Designing a minibinder for a TetR family regulator

The target is a TetR family transcriptional regulator from Rhizorhabdus.

Target sequence: MGTKFDIPRLKLRERTGVYATGRARILQILETAFDIVMTKGYAALSLREIARACEIRVGAVSYYYRTKEDLIRDLLESAVAPYKDFAEDVERNEAIPPEQKFRIMVEMVLEDIRTEKTTKFYPELWALSNHDPFVSNLLDQTYSAQRSVFQRIIRSINPALSEETARDLALYVSSSLEGMTLFVGYERSQADKFDRMNRLAVDNLLDVVRRATDAVFDGADR

Starting binder: MLSKEEKKERLEEASEELGRAMPRFHDRISELFGFSEEDSERLQDFLLRVGEYIYEAFLKRIEEE

This is the structural model for those sequences.
């Protein structure tokens, strides 16, 4: 069962210096790298292993990616780009009320965590980030972008909130959703409970956002 | 004395180094001659084909030893 949002697993970023013929090769390289990480883990990833799996010479890979770090950065950005595009389309659609935008975004994130992609790919990077500041910063940037989308939607639902309160609520929303990966994600022990968690999360998180005031965090000042 | 497998490993290292160097060469030539996007893309395609030719020529030499 795929996601109900029909979101591709990778989408190339628009970058200067990338020609049309090169885009097809870069996508091939990134799709192959993604599969290596999901099936063999991050430690097995190298420019040479990608070249071998693509059946191309390593020079054709290193032409586009000087280092493994450059590749992982581009791969992660390409993996999140479809969701960023989806979020922008939802935000720009003036026919969708703010509360419905929130529901759509929460449901999209939850559908994403039930995929093999998210359950197998991202934990490899989470583990690596404990020891690799480059990966840690890259993940921080990625998750910060997600929280920014939620922050803007929260402000449109509840305009009385200060920017700081909306930012912290966005953190709470993202934390609540991403934490579910461990338990109800693809092939996790509680995966059969996904629909129950989805329904509760959507309703409960929206209610929190709708009812919150800046007073919700007043105790944090002590 | 290097085995065929050891020679192939060193060829892979050299191929990786050559590929990594080509984008800077490409950019300097494109800037020098004011290449259009189309001409810059043609240069990239050419360099990648040259890299492939060089790699295959030396791989064949190793296999024939």
């Amino acid at each position: 069962m795929g996601t109900k949002f029909d979101i591709p697993r990778l989408k190339l970023r628009e970058r200067t210096g990338v020609y049309a013929t090169g885009r097809a090769r870069i996508l091939q390289i990134l799709e192959t790298a993604f599969d290596i990480v999901m099936t063999k883990g991050y430690a097995a990833l190298s420019l040479r292993e990608i070249a071998r799996a693509c059946e191309i010479r390593v020079g054709a890979v290193s032409y586009y990616y000087r280092t493994k770090e450059d590749l992982i950065r581009d791969l992660l950005e390409s993996a999140v780009a479809p969701y960023k595009d989806f979020a922008e389309d939802v935000e720009r659609n003036e026919a969708i009320p703010p509360e419905q935008k929130f529901r759509i975004m929460v449901e999209m994130v939850l559908e994403d965590i039930r995929t093999e992609k998210t359950t197998k790919f991202y934990p490899e990077l989470w583990a690596l980030s404990n020891h690799d500041p480059f990966v840690s910063n890259l993940l921080d940037q990625t998750y910060s972008a997600q929280r920014s989308v939620f922050q803007r939607i929260i402000r449109s639902i509840n305009p009385a909130l200060s920017e700081e309160t909306a930012r912290d609520l966005a953190l709470y929303v993202s934390s609540s959703l991403e934490g579910m990966t461990l338990f109800v994600g693809y092939e996790r022990s509680q995966a059969d409970k996904f629909d129950r968690m989805n329904r509760l999360a959507v309703d409960n998180l929206l209610d929190v956002v709708r009812r919150a005031t800046d007073a919700v965090f007043d105790g944090a000042d002590r | 004395m290097l085995s065929k497998e050891e020679k192939k490993e060193r060829l892979e290292e050299a191929s990786e180094e050559l590929g990594r160097a080509m984008p800077r060469f490409h950019d300097r030539i494109s800037e020098l001659f004011g290449f259009s996007e189309e001409d810059s893309e043609r240069l990239q395609d050419f360099l990648l084909r040259v890299g492939e030719y060089i790699y295959e020529a030396f791989l064949k030499r190793i296999e024939e030893e």

All structures and binding outcomes here are computed predictions, and none comes from an assay.

Trial 1. E12->F + Q44->M scores far below the starting binder, the first parent. In that parent, E12 on helix 1 grazes target R48 and V58, while Q44 on helix 2 rests against target Y19 and Y63. Both become hydrophobic, but the variant has no reliable pose from which to assign a cause.

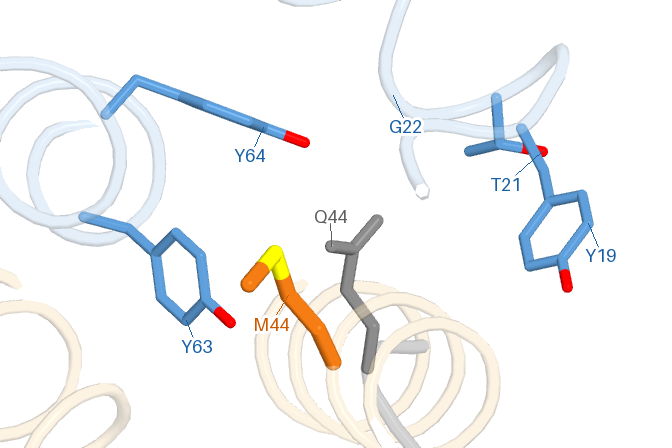
Q44->M near target Y19, T21, Y63 and Y64, with the old side chain gray, the new one orange and target residues blue. These views use one predicted model apiece and draw its polar contacts as dashes; the discussion ignores those that don't recur across predictions.

Trial 2. With E52->M + Y55->F, predicted binding is reduced. Both helix 2 positions lie against target R57. F55 keeps that contact, whereas M52 only brushes the arginine. Removing a negative charge beside R57 is a plausible cost, though the lost tyrosine hydroxyl may also matter.

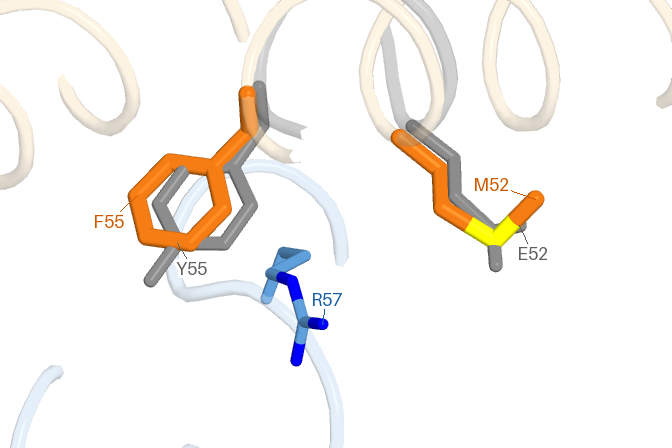
E52->M + Y55->F beside target R57.

Trial 3. D45->V + E52->D outperforms the parent in silico and replaces it. On helix 2, V45 trades a hydrogen bond to target T21 for packing against it. D52 forms a salt bridge with target R57, where E52 only packed. Charge pairing may explain the gain, but neither substitution is tested alone.

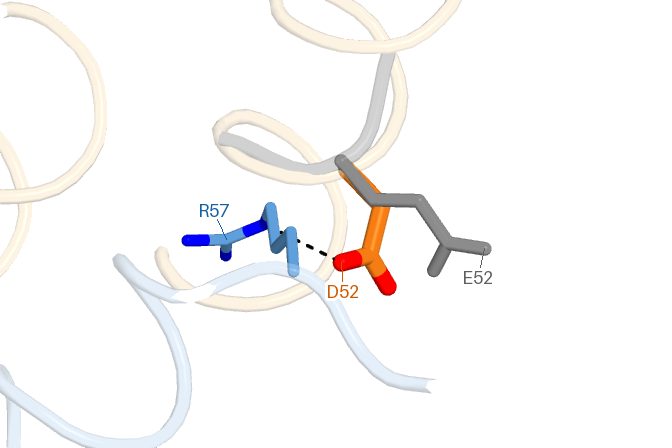
E52->D beside target R57.

Trial 4. E9->R + S15->D is predicted to bind better and becomes the parent. On helix 1, D15 keeps serine's hydrogen bond to the backbone of target G59, packs against target R57 and V58, and forms a salt bridge with R57. R9 exchanges a salt bridge with target R48 for a like-charge approach, so D15 is the likelier source of the gain.

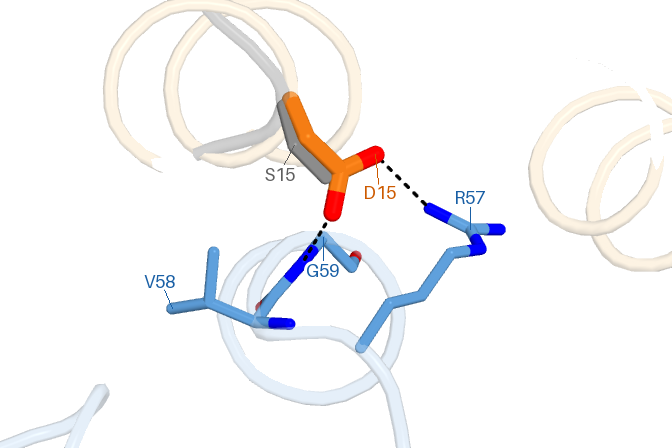
S15->D with target R57, V58 and G59.

Trial 5. D15->A + D27->E underperforms by a wide margin in silico. Alanine cannot maintain the salt bridge to target R57 or the hydrogen bond to target G59, and it scarcely reaches the surface. Position 27 has no stable contact in either form, which points to the loss of D15.

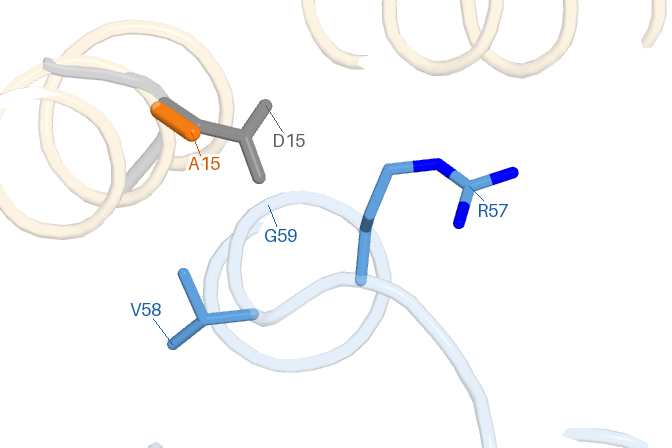
D15->A with target R57, V58 and G59.

Trial 6. Predicted binding is greatly reduced by S40->I + G51->Q, both on helix 2. I40 loses serine's contact with target Y19, and Q51 loses glycine's backbone hydrogen bond to target R57. Binder H26 and E37 also leave Y19, suggesting that the added bulk at one or both sites shifts the binder.

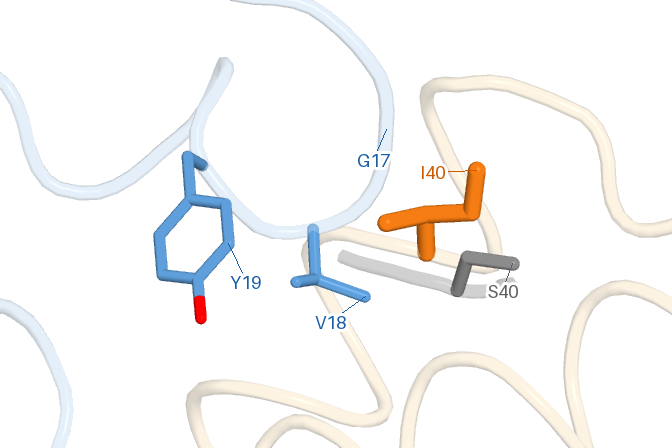
S40->I near target G17, V18 and Y19.

Trial 7. L48->R + Y55->F scores far below the parent. L48 on helix 2 packs against target Y63 and Y64, its backbone hydrogen-bonded to target R57. The new arginine instead meets target E55 and I56, while F55 nearly loses R57 and binder E41 loses hydrogen bonds to the target backbone. A charged side chain probably suits the aromatic patch poorly.

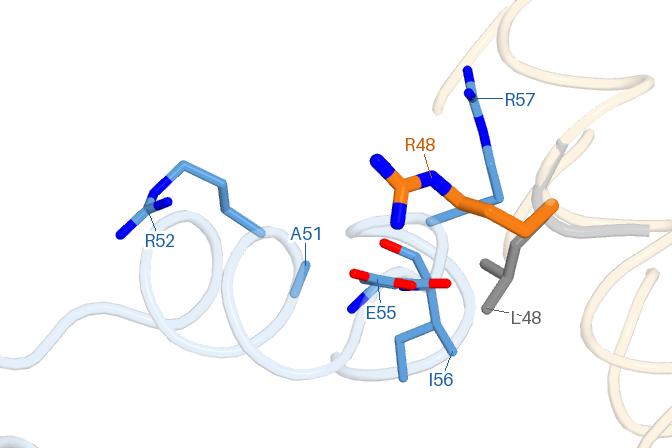
L48->R near target E55, I56 and R57, with the old binder laid onto the new pose.

Trial 8. R20->E + D52->P is predicted to bind much worse, and its placement is uncertain. In the parent, R20 on helix 1 hydrogen-bonds with target S62 and R66, and D52 pairs with target R57. Proline removes that charge and may distort helix 2, but its effect cannot be separated from the charge reversal at 20.

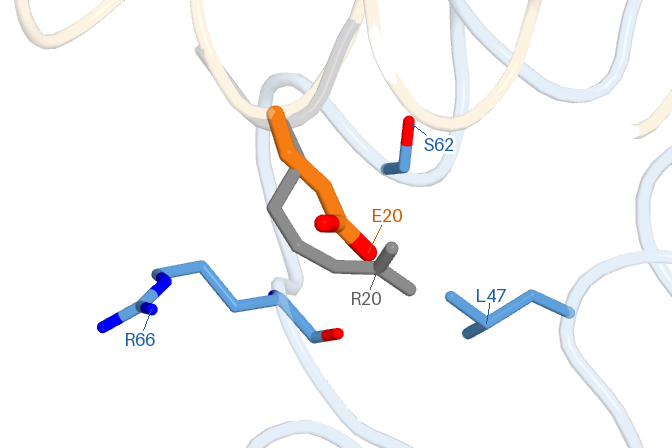
R20->E near target L47, S62 and R66, with the variant laid onto the parent's pose.

Trial 9. S30->K + F35->L leaves predicted binding essentially unchanged, so the parent stays. Neither original residue holds the target steadily. K30 on helix 1 just reaches target Y19, and L35 in the loop remains unengaged. Binder H26 and E37 lose their Y19 contacts without evident net cost.

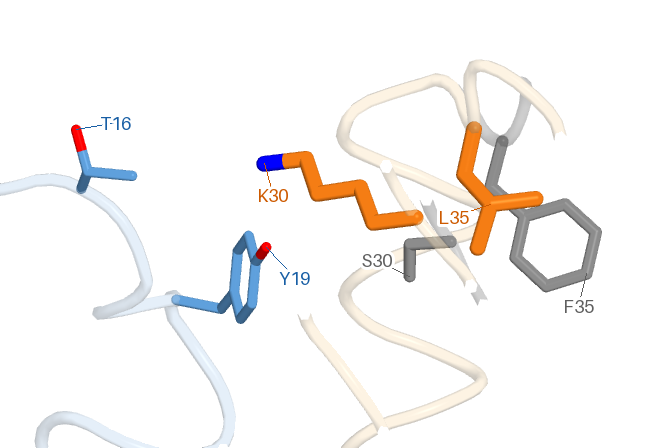
S30->K + F35->L with target T16 and Y19.

Trial 10. P23->R + E41->D scores about level with the parent and is not kept. R23 on helix 1 still packs against target Y63 and adds a hydrogen bond to its backbone, but approaches the like-charged target R15. The shorter D41 on helix 2 loses its bond to target A20 yet keeps those to target T21, perhaps the more important ones.

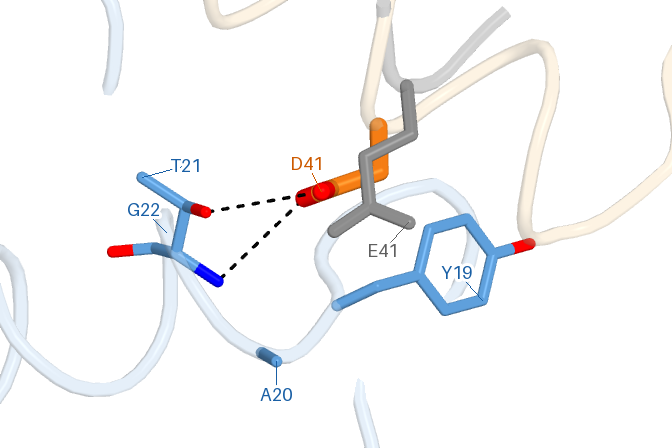
E41->D with target Y19, A20, T21 and G22.

Trial 11. For E41->Q + L48->V, predicted binding is sharply reduced. Q41 stays against target Y19 but loses the hydrogen bonds to target A20 and T21, plausibly because an amide is a weaker acceptor than a carboxylate. The smaller V48 retains target R57 and Y63 but no longer reaches Y64. Either loss could be responsible.

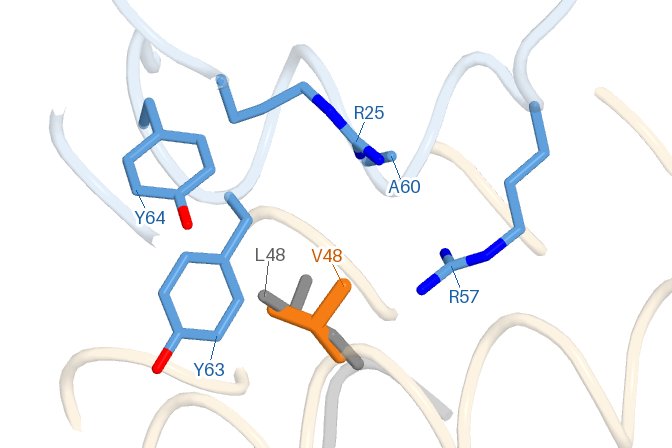
L48->V with target R57, A60, Y63 and Y64.

Trial 12. E37->T + D52->E roughly matches the parent in silico and is set aside. T37 on helix 2 still rests on target Y19, and this time E52 does form the salt bridge with target R57. Charge therefore seems more important than length at 52, even though binder G51 loses its bond to R57.

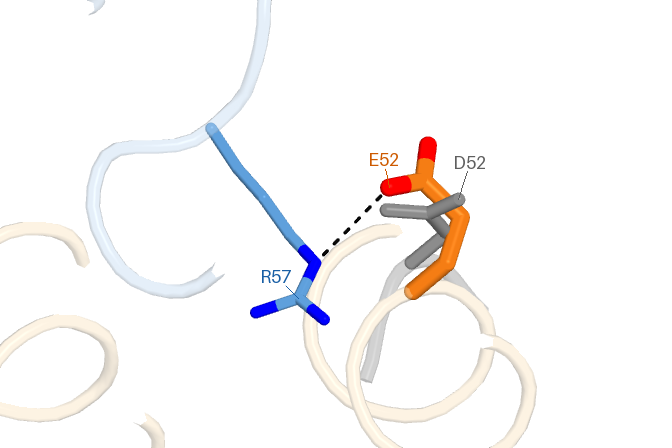
D52->E beside target R57.

Trial 13. Predicted binding is about the same with M22->Q + E37->K, and the parent is retained. Q22 on helix 1 packs against target Y63 as methionine did, and K37 stays on target Y19 despite the reversed charge. These contacts appear to need little specific chemistry.

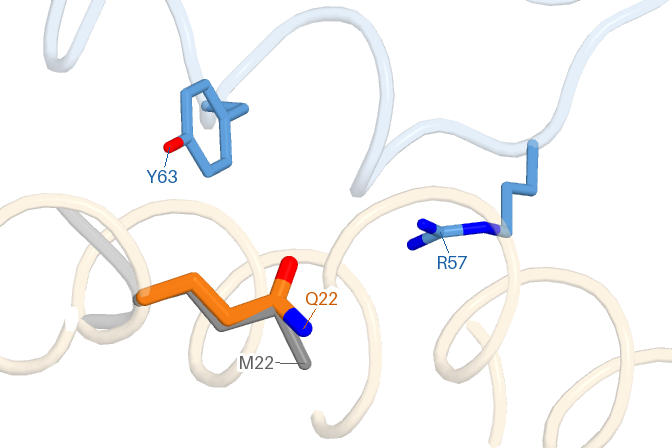
M22->Q near target R57 and Y63.

Trial 14. G19->A + R20->F scores well below the parent, a large drop. On helix 1, A19 presses against target G59, S62 and Y63, which glycine only skims. F20 packs against target S62 and R66 but loses arginine's hydrogen bonds. Crowding at 19 or a poorly suited ring at 20 could be responsible.

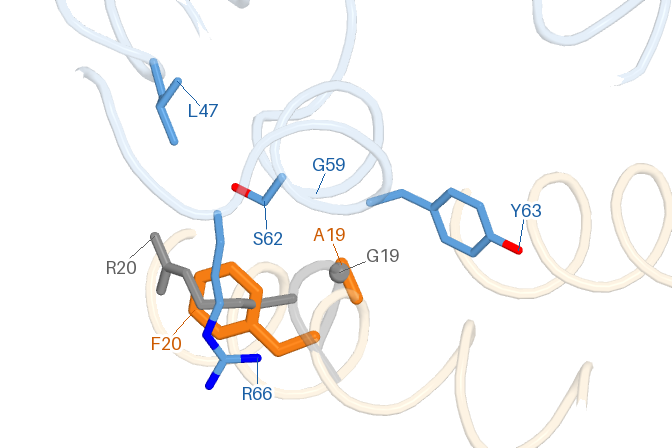
G19->A + R20->F with target G59, S62, Y63 and R66.

Trial 15. G19->D + H26->Y is predicted to bind far worse, with no dependable pose. Aspartate puts a charge where glycine lay close to target G59, S62 and Y63, and tyrosine enlarges the helix 1 residue that met target Y19. Burying the charge could be costly, but no modelled contacts can confirm this.

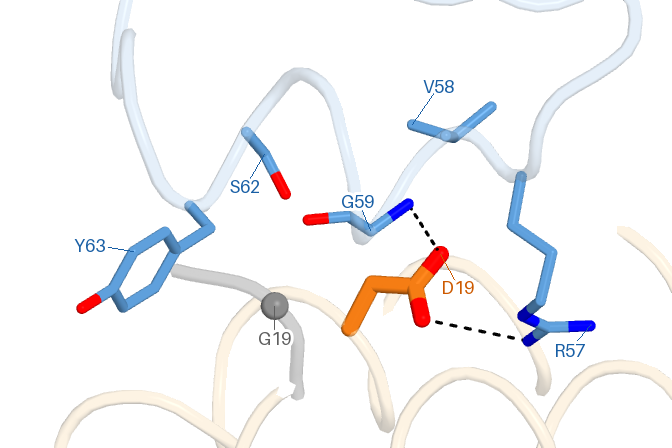
G19->D near target R57, G59, S62 and Y63.

Trial 16. R20->I + Y53->A scores on a par with the parent and is not adopted. I20 keeps the packing against target R66 without arginine's hydrogen bonds, and position 53 on helix 2 has no lasting contact either way. Those bonds thus look dispensable, which shifts suspicion in trial 14 toward A19 or the phenylalanine ring.

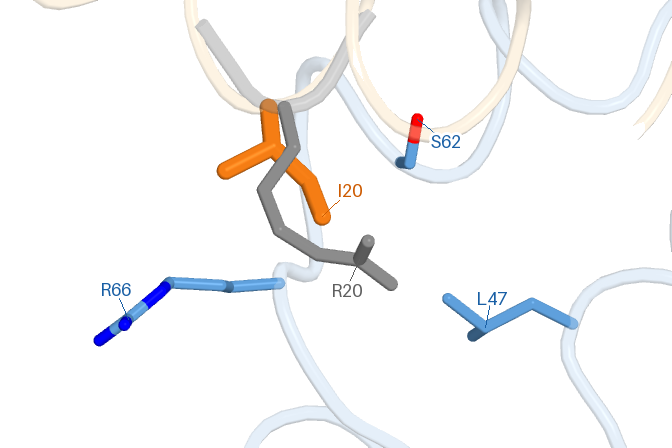
R20->I near target L47, S62 and R66.

Trial 17. E41->Y + G51->W greatly underperforms the parent in silico. Y41 packs against target T21 but loses the carboxylate's hydrogen bonds. W51 lies against target R57 and G59, without glycine's backbone bond to R57. The new packing apparently cannot compensate for these polar contacts.

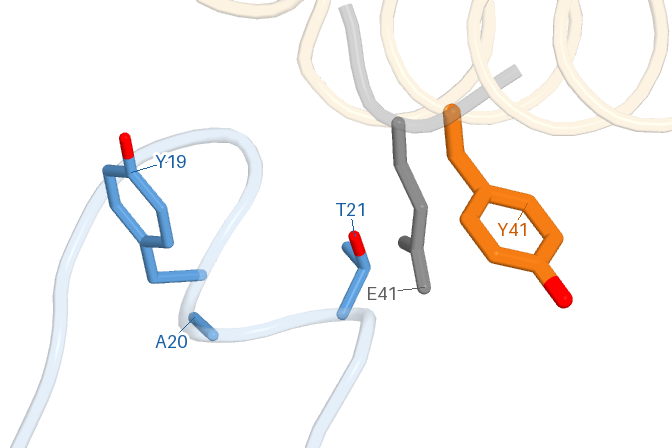
E41->Y with target Y19, A20 and T21.

Trial 18. G19->F + H26->F is predicted to bind worse. F19 packs against target R57, G59 and Y63, and position 26 moves from target Y19 to Y63. Binder E41 loses its bonds to the backbone of target A20 and T21, suggesting a shifted pose. The drop is milder than in trial 14, so size at 19 alone does not explain the outcomes.

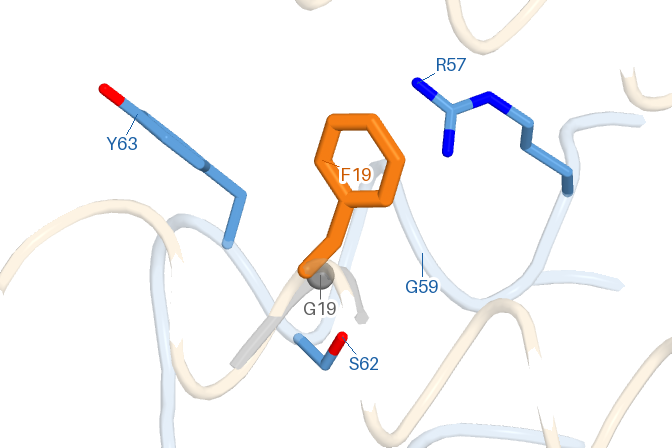
G19->F with target R57, G59, S62 and Y63.

The best design is the parent from trial 4, carrying E9->R + S15->D + D45->V + E52->D. It scores far above the starting binder and has a confidently predicted interface.

Final binder: MLSKEEKKRRLEEADEELGRAMPRFHDRISELFGFSEEDSERLQVFLLRVGDYIYEAFLKRIEEE

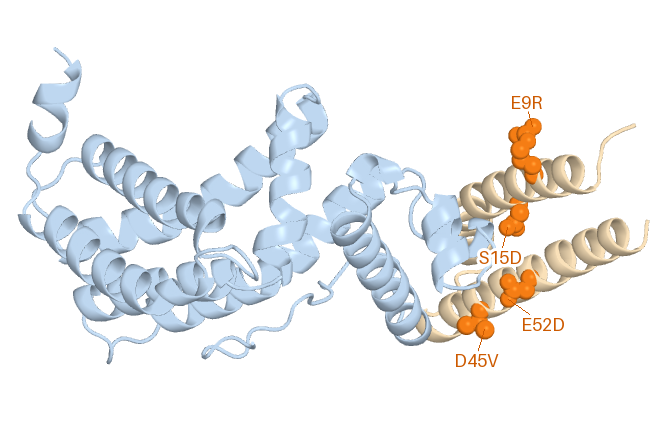
The final complex, with the target pale blue, the binder pale orange and side chains that differ from the start as orange spheres.

The predictions favor acidic side chains around target R57: aspartate at binder position 15, which also bonds to the target G59 backbone, and aspartate or glutamate at 52. They also favor a carboxylate at 41 to hydrogen-bond with target T21, leucine at 48 against target Y63 and Y64, and glycine at 19 and 51, where the helices approach the target closely. Binder E16 pairs with target R48 and Y55 packs against target R57, but E16 is never varied and Y55 changes only in losing pairs, as does Q44.

Binder positions 22, 23, 30, 35, 37 and 53 tolerate the substitutions tried, and 20 accepts isoleucine. The predictions argue against removing the acids at 15, 41 or 52, replacing either glycine, shrinking or charging position 48, and putting proline at 52. Because substitutions always come in pairs, each of these preferences is an inference.